The target was phosphoribosylglycinamide formyltransferase, an enzyme of de novo purine synthesis.

Target sequence: MTHRRPLRLVVLISGPGTNLQALIHAQHAGELDAEIQAVFSDHIDAQGLERARRADIDARYINPADYDDGAAFDAALAQEILVYDPDLVVLAGFMRILSPSFVETFAGRMLNIHPSLLPRFKGLDTHRRVLQAGERFHGATVHFVTKDMDGGPSVIQYRIQVRTKDTATSLKDRVSQGEHIVLPRAVAWFAEQRLSVNDGAVMLDGRQLMQPVLVEGEV

The site was a largely helical surface, and the binder was a 68-residue minibinder that met it mainly through its first and third helices.

Starting binder sequence: MSEKREQFILFLIKLVDALEEAKDKGDKKLMEEVKTDFLKRQKEKGFTKPAYVKYVKMVLEEFKKLLQ

Predicted starting complex, target first:
Amino acid sequence: MTHRRPLRLVVLISGPGTNLQALIHAQHAGELDAEIQAVFSDHIDAQGLERARRADIDARYINPADYDDGAAFDAALAQEILVYDPDLVVLAGFMRILSPSFVETFAGRMLNIHPSLLPRFKGLDTHRRVLQAGERFHGATVHFVTKDMDGGPSVIQYRIQVRTKDTATSLKDRVSQGEHIVLPRAVAWFAEQRLSVNDGAVMLDGRQLMQPVLVEGEV
Amino acid sequence: MSEKREQFILFLIKLVDALEEAKDKGDKKLMEEVKTDFLKRQKEKGFTKPAYVKYVKMVLEEFKKLLQ
Repeated sequence: MTHRRPLRLVVLISGPGTNLQALIHAQHAGELDAEIQAVFSDHIDAQGLERARRADIDARYINPADYDDGAAFDAALAQEILVYDPDLVVLAGFMRILSPSFVETFAGRMLNIHPSLLPRFKGLDTHRRVLQAGERFHGATVHFVTKDMDGGPSVIQYRIQVRTKDTATSLKDRVSQGEHIVLPRAVAWFAEQRLSVNDGAVMLDGRQLMQPVLVEGEV
Repeated sequence: MSEKREQFILFLIKLVDALEEAKDKGDKKLMEEVKTDFLKRQKEKGFTKPAYVKYVKMVLEEFKKLLQ
């Protein structure tokens, strides 16, 4: 059966939204069979909300301070997202740990991009941590979201060699370029019904991925 | 190597970064230089599909409006 309508996409951001911008470009250039229905943020001043507005995409701010706790916030957020009837939810620089019930609502249809070669360097501040550890490689990972933060099954990774002269800033910029490749690619695969997950097994083009697709960056 | 479509997305990101810099500085001369340079690069890299040409034009017009 051929899918005839664009994938309905909702994107969550907390900050600059550079990965969101890459998805917008892919959509508008005709390279992504998806329509971004809304962008949500937990930060009123997130630049990603302005990127959405410029692209005529609904930009929604949800204030965590309006809710008694994280679970109440997550429940409200899920309900607002569901109004847009998304086929896929993408976390692209969204900094909150989401509740198990939120994750379950979008089970099998939520992707995150994380700036490390998962499972290494989960959590924040990965560019500095990679440099401090003396790692020879760094990158980014797109993965399905499960209850375990940064622990869901990986789809695709971008990998670069860390240069002797890299700083946290230069390494971040180099990794970001690869994020802008691998995230739109994973979303395109999902939109084309080529990518799915079942019981932790990632399927791509009818085959189970035993390890993420690897994209090597320039040395 | 990444696919041509992905190279075009990276090209667009670089273009918008350069246009935003010119806009933030209020620098109309720099804006025109960015336009000229990236249109040349677009042809040289073979990003000539009608949808690509149309979208680059739309991006350039949007930033021209923002600087006025």

On the target, the helix carrying Ala22, His25 and Ala29 led into a loop bearing the acidic Glu31. Another helix supplied His180, Ile181 and Arg185, while Arg51 and Arg54 formed a basic patch.

Every structure and every effect on binding described here was a computational prediction, not a measurement. Each trial made one edit to the reference, meaning the best binder up to that point.

## Trial 1: Lys49Tyr

With Lys49Tyr, affinity for the target was predicted to fall sharply. Lys49, in a binder loop, had formed a salt bridge with the target's Glu31, and the variant could not be placed confidently. Tyrosine is neutral and bulky, so it probably could not stand in for a flexible positive side chain beside that carboxylate.

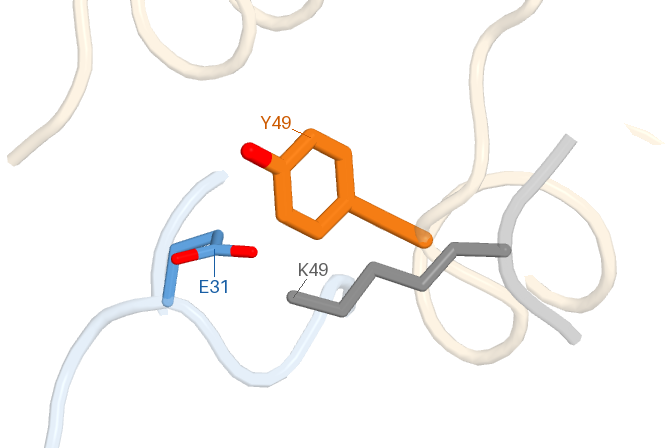
Lys49Tyr laid onto the reference pose near target Glu31, with the old side chain gray, the new one orange and the target blue. Throughout, dashed lines are the polar contacts of just the one model drawn; the description keeps to bonds found in a majority of the models.

## Trial 2: Leu12Asn

The Leu12Asn variant was modelled as a much weaker binder than the reference. Leu12, on binder helix 1, had rested against the target's His25; with asparagine, no reliable binding arrangement emerged. A short polar amide probably covered the histidine ring poorly and cost more to remove from water.

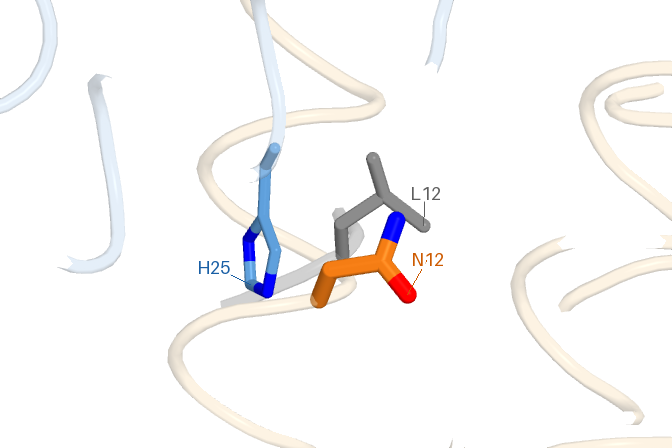
Leu12Asn beside target His25.

## Trial 3: Glu6Arg

Glu6Arg was flagged for a large predicted loss of affinity. Glu6, on binder helix 1, had lain against the target's Ile181 and paired with its Arg185. The variant's position was uncertain, but reversing the charge plausibly turned attraction to Arg185 into repulsion.

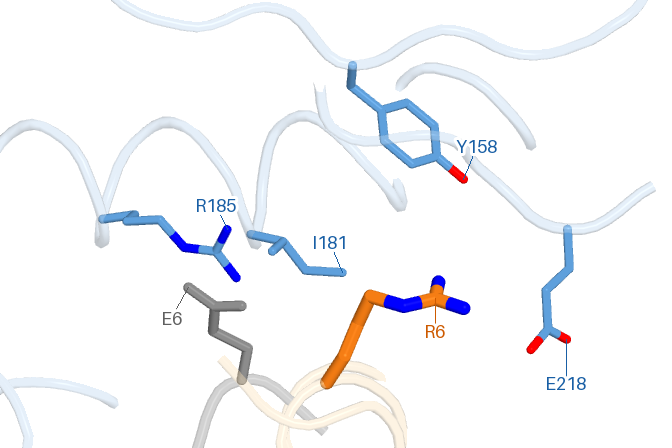
Glu6Arg with target Tyr158, Ile181, Arg185 and Glu218.

## Trial 4: Ile13Asn

According to the prediction, Ile13Asn made the binder far worse at holding the target. Ile13, on binder helix 1, had nestled against the target's Ala22 and His180, and its replacement left no dependable model of the complex. A methyl group and a ring face probably called for a nonpolar partner.

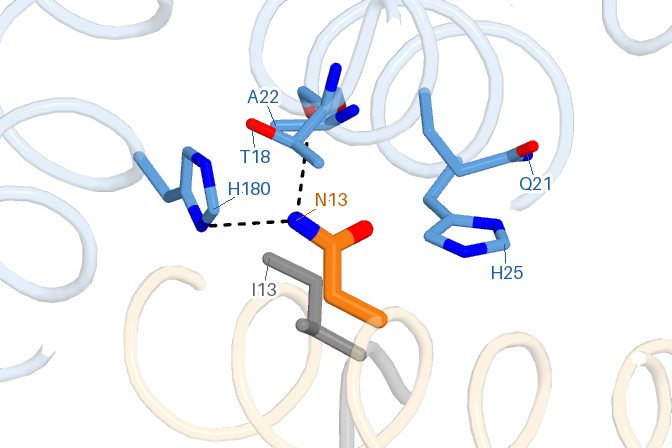
Ile13Asn among target Thr18, Gln21, Ala22, His25 and His180.

## Trial 5: Met1Asp

With Met1Asp, affinity was expected to decrease. Met1, at the binder's amino terminus, had made no consistent contact with the target, yet the variant could not be positioned with confidence. The contacts did not explain this loss.

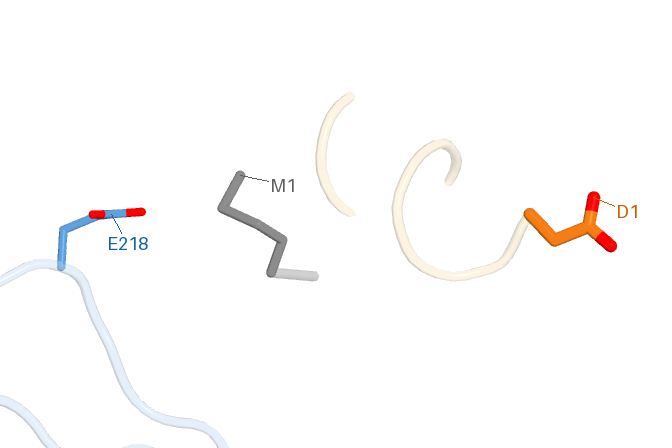
Met1Asp laid onto the reference pose, with target Glu218.

## Trial 6: Glu20Tyr

Built from the reference, the Glu20Tyr variant was computed to be by far the weaker binder. Glu20, on binder helix 1, had formed a salt bridge with the target's Arg54, and no trustworthy pose emerged with tyrosine. The lost charge or an awkward fit of the rigid ring could have contributed.

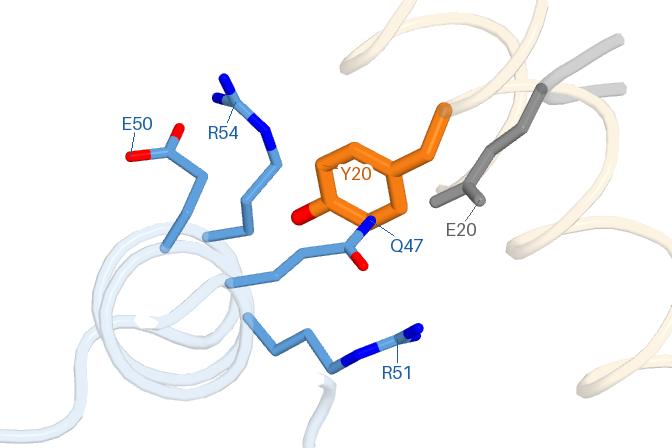
Glu20Tyr with target Gln47, Glu50, Arg51 and Arg54.

## Trial 7: Tyr55His

The calculation flagged Tyr55His for a steep drop in affinity. Tyr55, on binder helix 3, had hydrogen-bonded to the target's His25 and lain across His25, His28 and Ala29. The variant's placement was unresolved. Histidine is also aromatic, but it probably lacked the reach to keep that bond and cover the same surface.

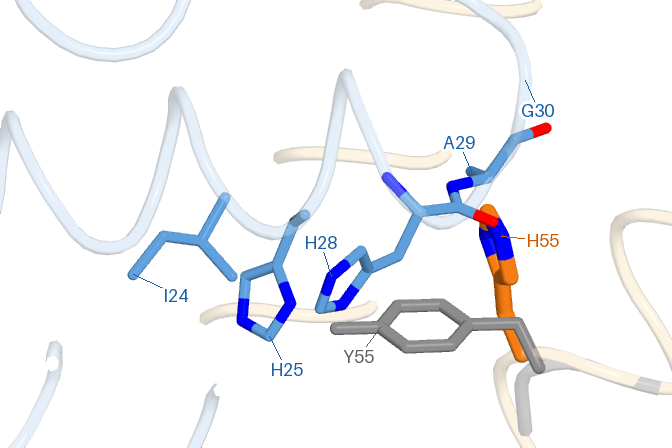
Tyr55His laid onto the reference pose near target His25, His28 and Ala29.

## Trial 8: Ala51Leu

In the prediction, Ala51Leu left the binder much less able to hold the target. Ala51, on binder helix 3, had only grazed the target's Ala29, and leucine gave no convincing complex. There may have been too little room for a larger side chain. The starting design remained the reference.

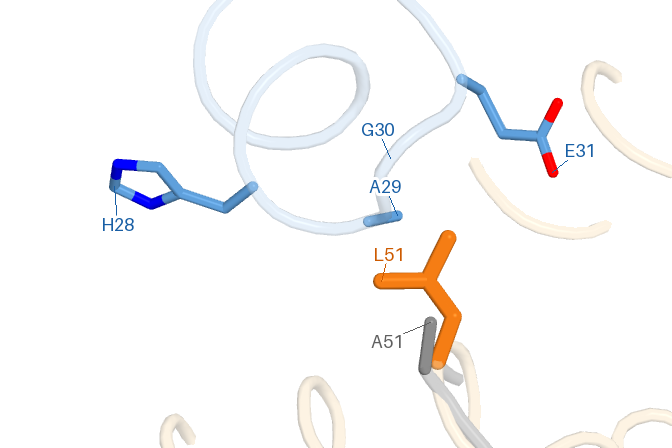
Ala51Leu laid onto the reference pose near target His28, Ala29, Gly30 and Glu31.

## Trial 9: Leu12Met

With Leu12Met, affinity was predicted to rise sharply. Met12 kept leucine's contact with the target's His25 and added a hydrogen bond to it from the binder backbone. Elsewhere, binder Arg5 gained a salt bridge with target Glu31. Methionine is nonpolar, unlike asparagine, and unbranched, unlike leucine, so it may have let helix 1 settle better against the ring. This variant became the reference.

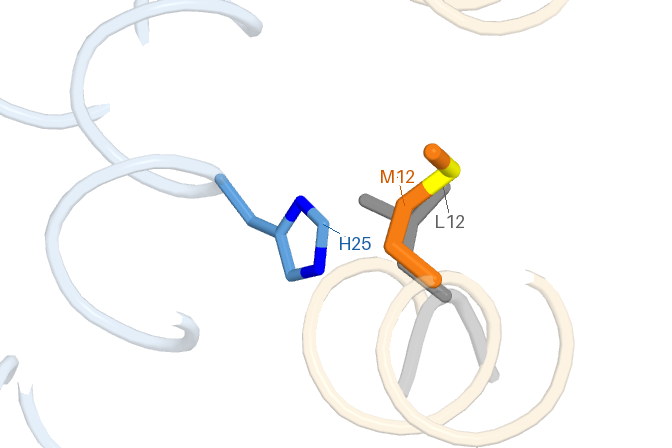
Leu12Met beside target His25.

## Trial 10: Glu20Val

The Glu20Val variant was modelled as much weaker than the new reference. There, binder Glu20 had hydrogen-bonded to the target's Gln47 and formed salt bridges with its Arg51 and Arg54; valine merely brushed Arg54. Besides giving up those interactions, the edit introduced a short, beta-branched residue, which may have suited the helix poorly.

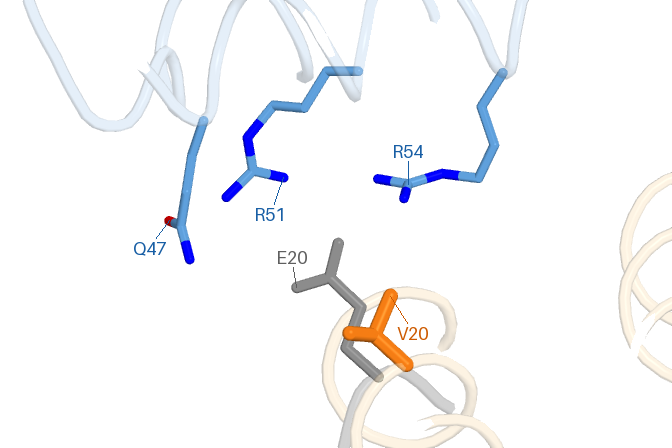
Glu20Val with target Gln47, Arg51 and Arg54.

## Trial 11: Ile13Met

Ile13Met was flagged for a predicted gain in affinity. Met13 retained the contacts with the target's Ala22 and His180 and also reached its Thr18, Gln21 and His25, although binder Tyr55 lost contact with target Ala29. A longer, flexible nonpolar chain apparently filled this space better than isoleucine or asparagine. The edit was carried forward alongside Leu12Met.

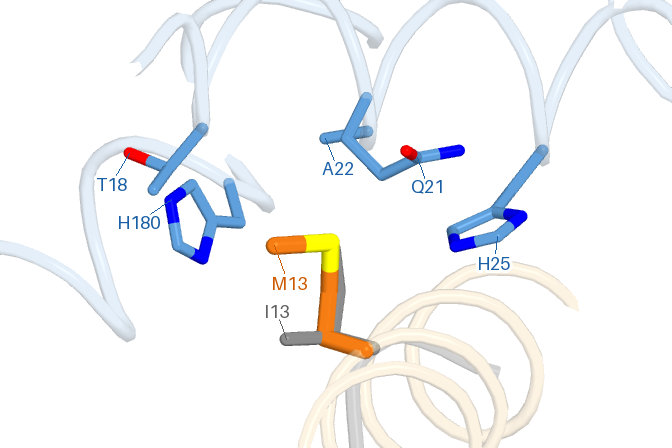
Ile13Met among target Thr18, Gln21, Ala22, His25 and His180.

## Trial 12: Val16Gln

According to the prediction, Val16Gln made the binder neither better nor worse at holding the target. Val16, on binder helix 1, had skimmed the target's Gln21, His25, Arg51 and Arg54, whereas glutamine sat against Gln21 and His25. Binder Tyr55 regained contact with target Ala29, but binder Lys23 came close to the like-charged target Arg54. These effects may have cancelled, and the edit was not kept.

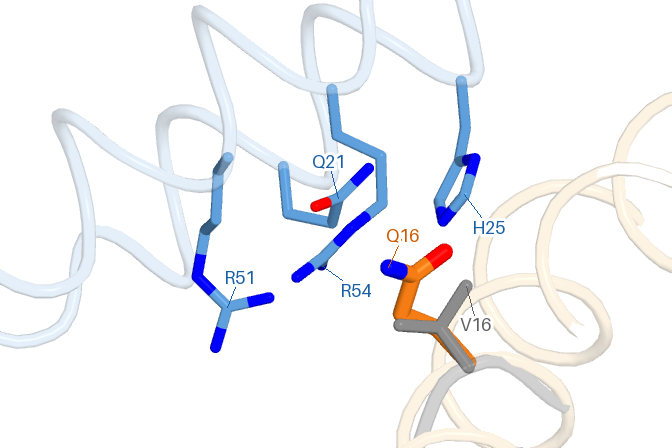
Val16Gln with target Gln21, His25, Arg51 and Arg54.

## Trial 13: Glu20Leu

With Glu20Leu, affinity was expected to stay about level. Leucine gave up the hydrogen bond to target Gln47 and the salt bridges to Arg51 and Arg54, touching the arginines only lightly. Binder Met12 recovered its backbone hydrogen bond to target His25, which this reference lacked.

Charge alone therefore seemed not to explain position 20. Leucine favors helices more than valine or tyrosine does, which may have compensated, though each was tried in a different reference. Glu20 stayed.

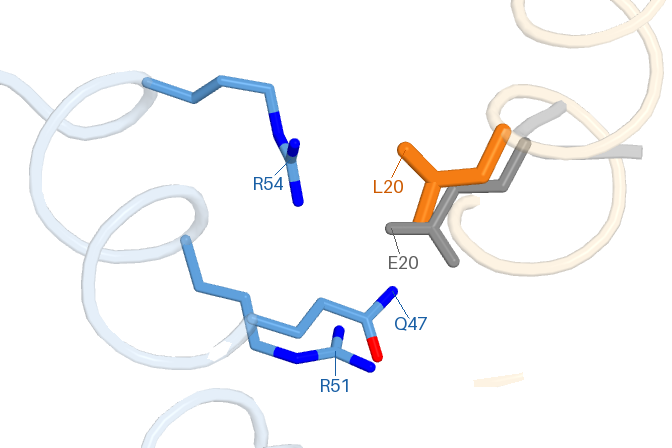
Glu20Leu with target Gln47, Arg51 and Arg54.

## Trial 14: Met1Lys

The Met1Lys variant was computed to bind about as well as the reference. Neither residue at this end of the binder engaged the target steadily, which fitted the neutral result but left the earlier loss with aspartate unexplained. Met1 was retained.

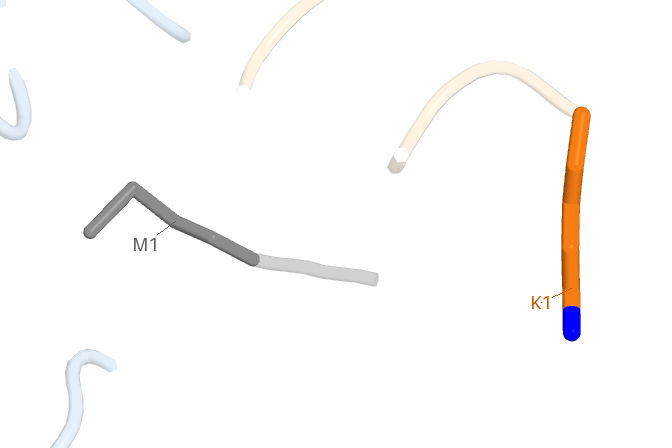
Met1Lys, with the reference laid onto the new pose and no target residue near enough to draw.

## Trial 15: Arg5Thr

The calculation flagged Arg5Thr for an affinity gain. Arg5, on binder helix 1, had leaned on the target's Glu31 and hydrogen-bonded to its backbone. Threonine stayed against Glu31 and bonded to its side chain instead.

Binder Met1 now touched Glu31 too, and binder Ser2 hydrogen-bonded to it through backbone and side chain, while binder Tyr52 lost its hydrogen bond to it. The smaller residue probably let the binder's amino terminus close around the glutamate. This variant became the reference.

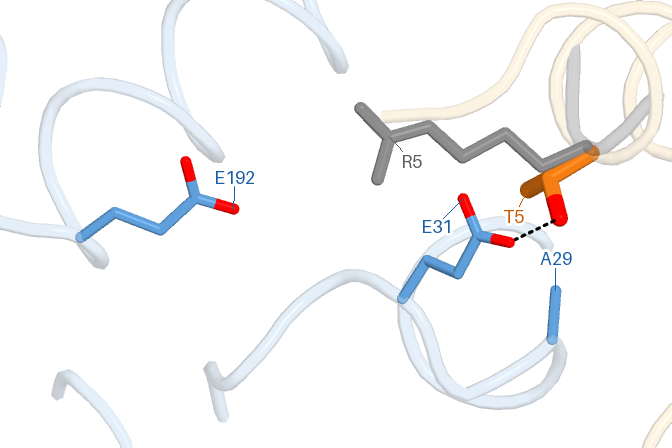
Arg5Thr with target Ala29, Glu31 and Glu192.

## Trial 16: Glu6Asp

In the prediction, Glu6Asp left the binder's hold essentially unchanged. Like glutamate, aspartate contacted the target's Ile181 and formed a salt bridge with its Arg185. Taken with Glu6Arg, this suggested that charge mattered more here than length. The edit was not kept.

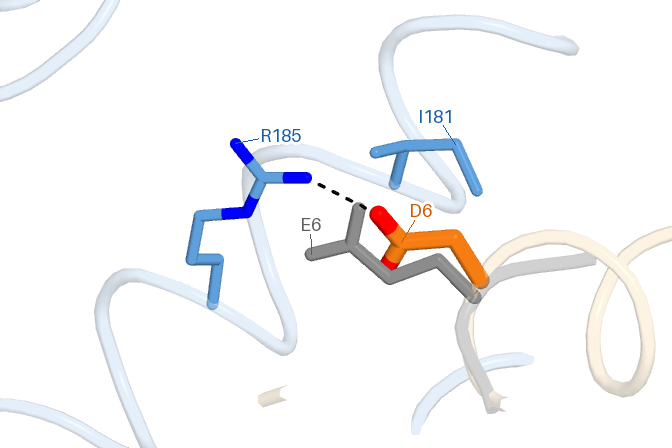
Glu6Asp with target Ile181 and Arg185.

## The resulting design and its lessons

The best design overall combined Arg5Thr/Leu12Met/Ile13Met. It was predicted to bind far better than the start, with a confidently modelled interface.

Final binder sequence: MSEKTEQFILFMMKLVDALEEAKDKGDKKLMEEVKTDFLKRQKEKGFTKPAYVKYVKMVLEEFKKLLQ

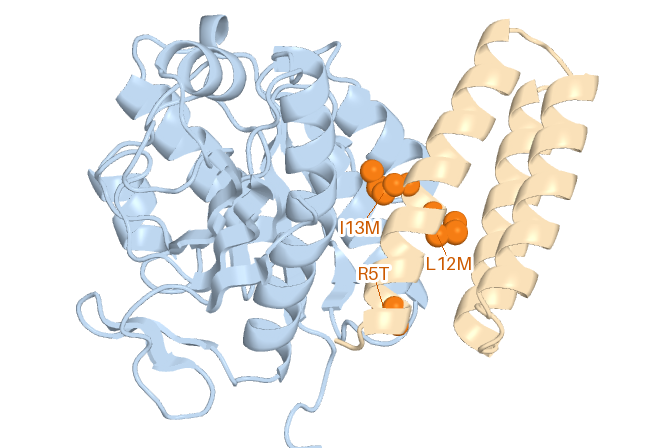
The final complex, with the target pale blue, the binder pale orange and the side chains from Arg5Thr/Leu12Met/Ile13Met as orange spheres.

The predictions favored a nonpolar center on binder helix 1, with flexible methionines at positions 12 and 13 against the target surface around Ala22, His25 and His180. Binder Phe8, Ile9 and Leu10 extended that face, though they were never varied. On helix 3, tyrosine at position 55 supplied both a broad ring and a hydrogen bond to target His25.

Around this center, the predictions favored a small hydrogen-bonding residue at binder position 5 and lysine at 49, both facing target Glu31, and an acid of either length at 6, facing target Arg185. Opposite the target's Arg51 and Arg54, position 20 accepted glutamate or leucine. The predictions disfavored asparagine at 12 or 13, arginine at 6, valine or tyrosine at 20, tyrosine at 49, a bulky leucine at 51, the shorter histidine at 55 and, for no evident structural reason, aspartate at 1.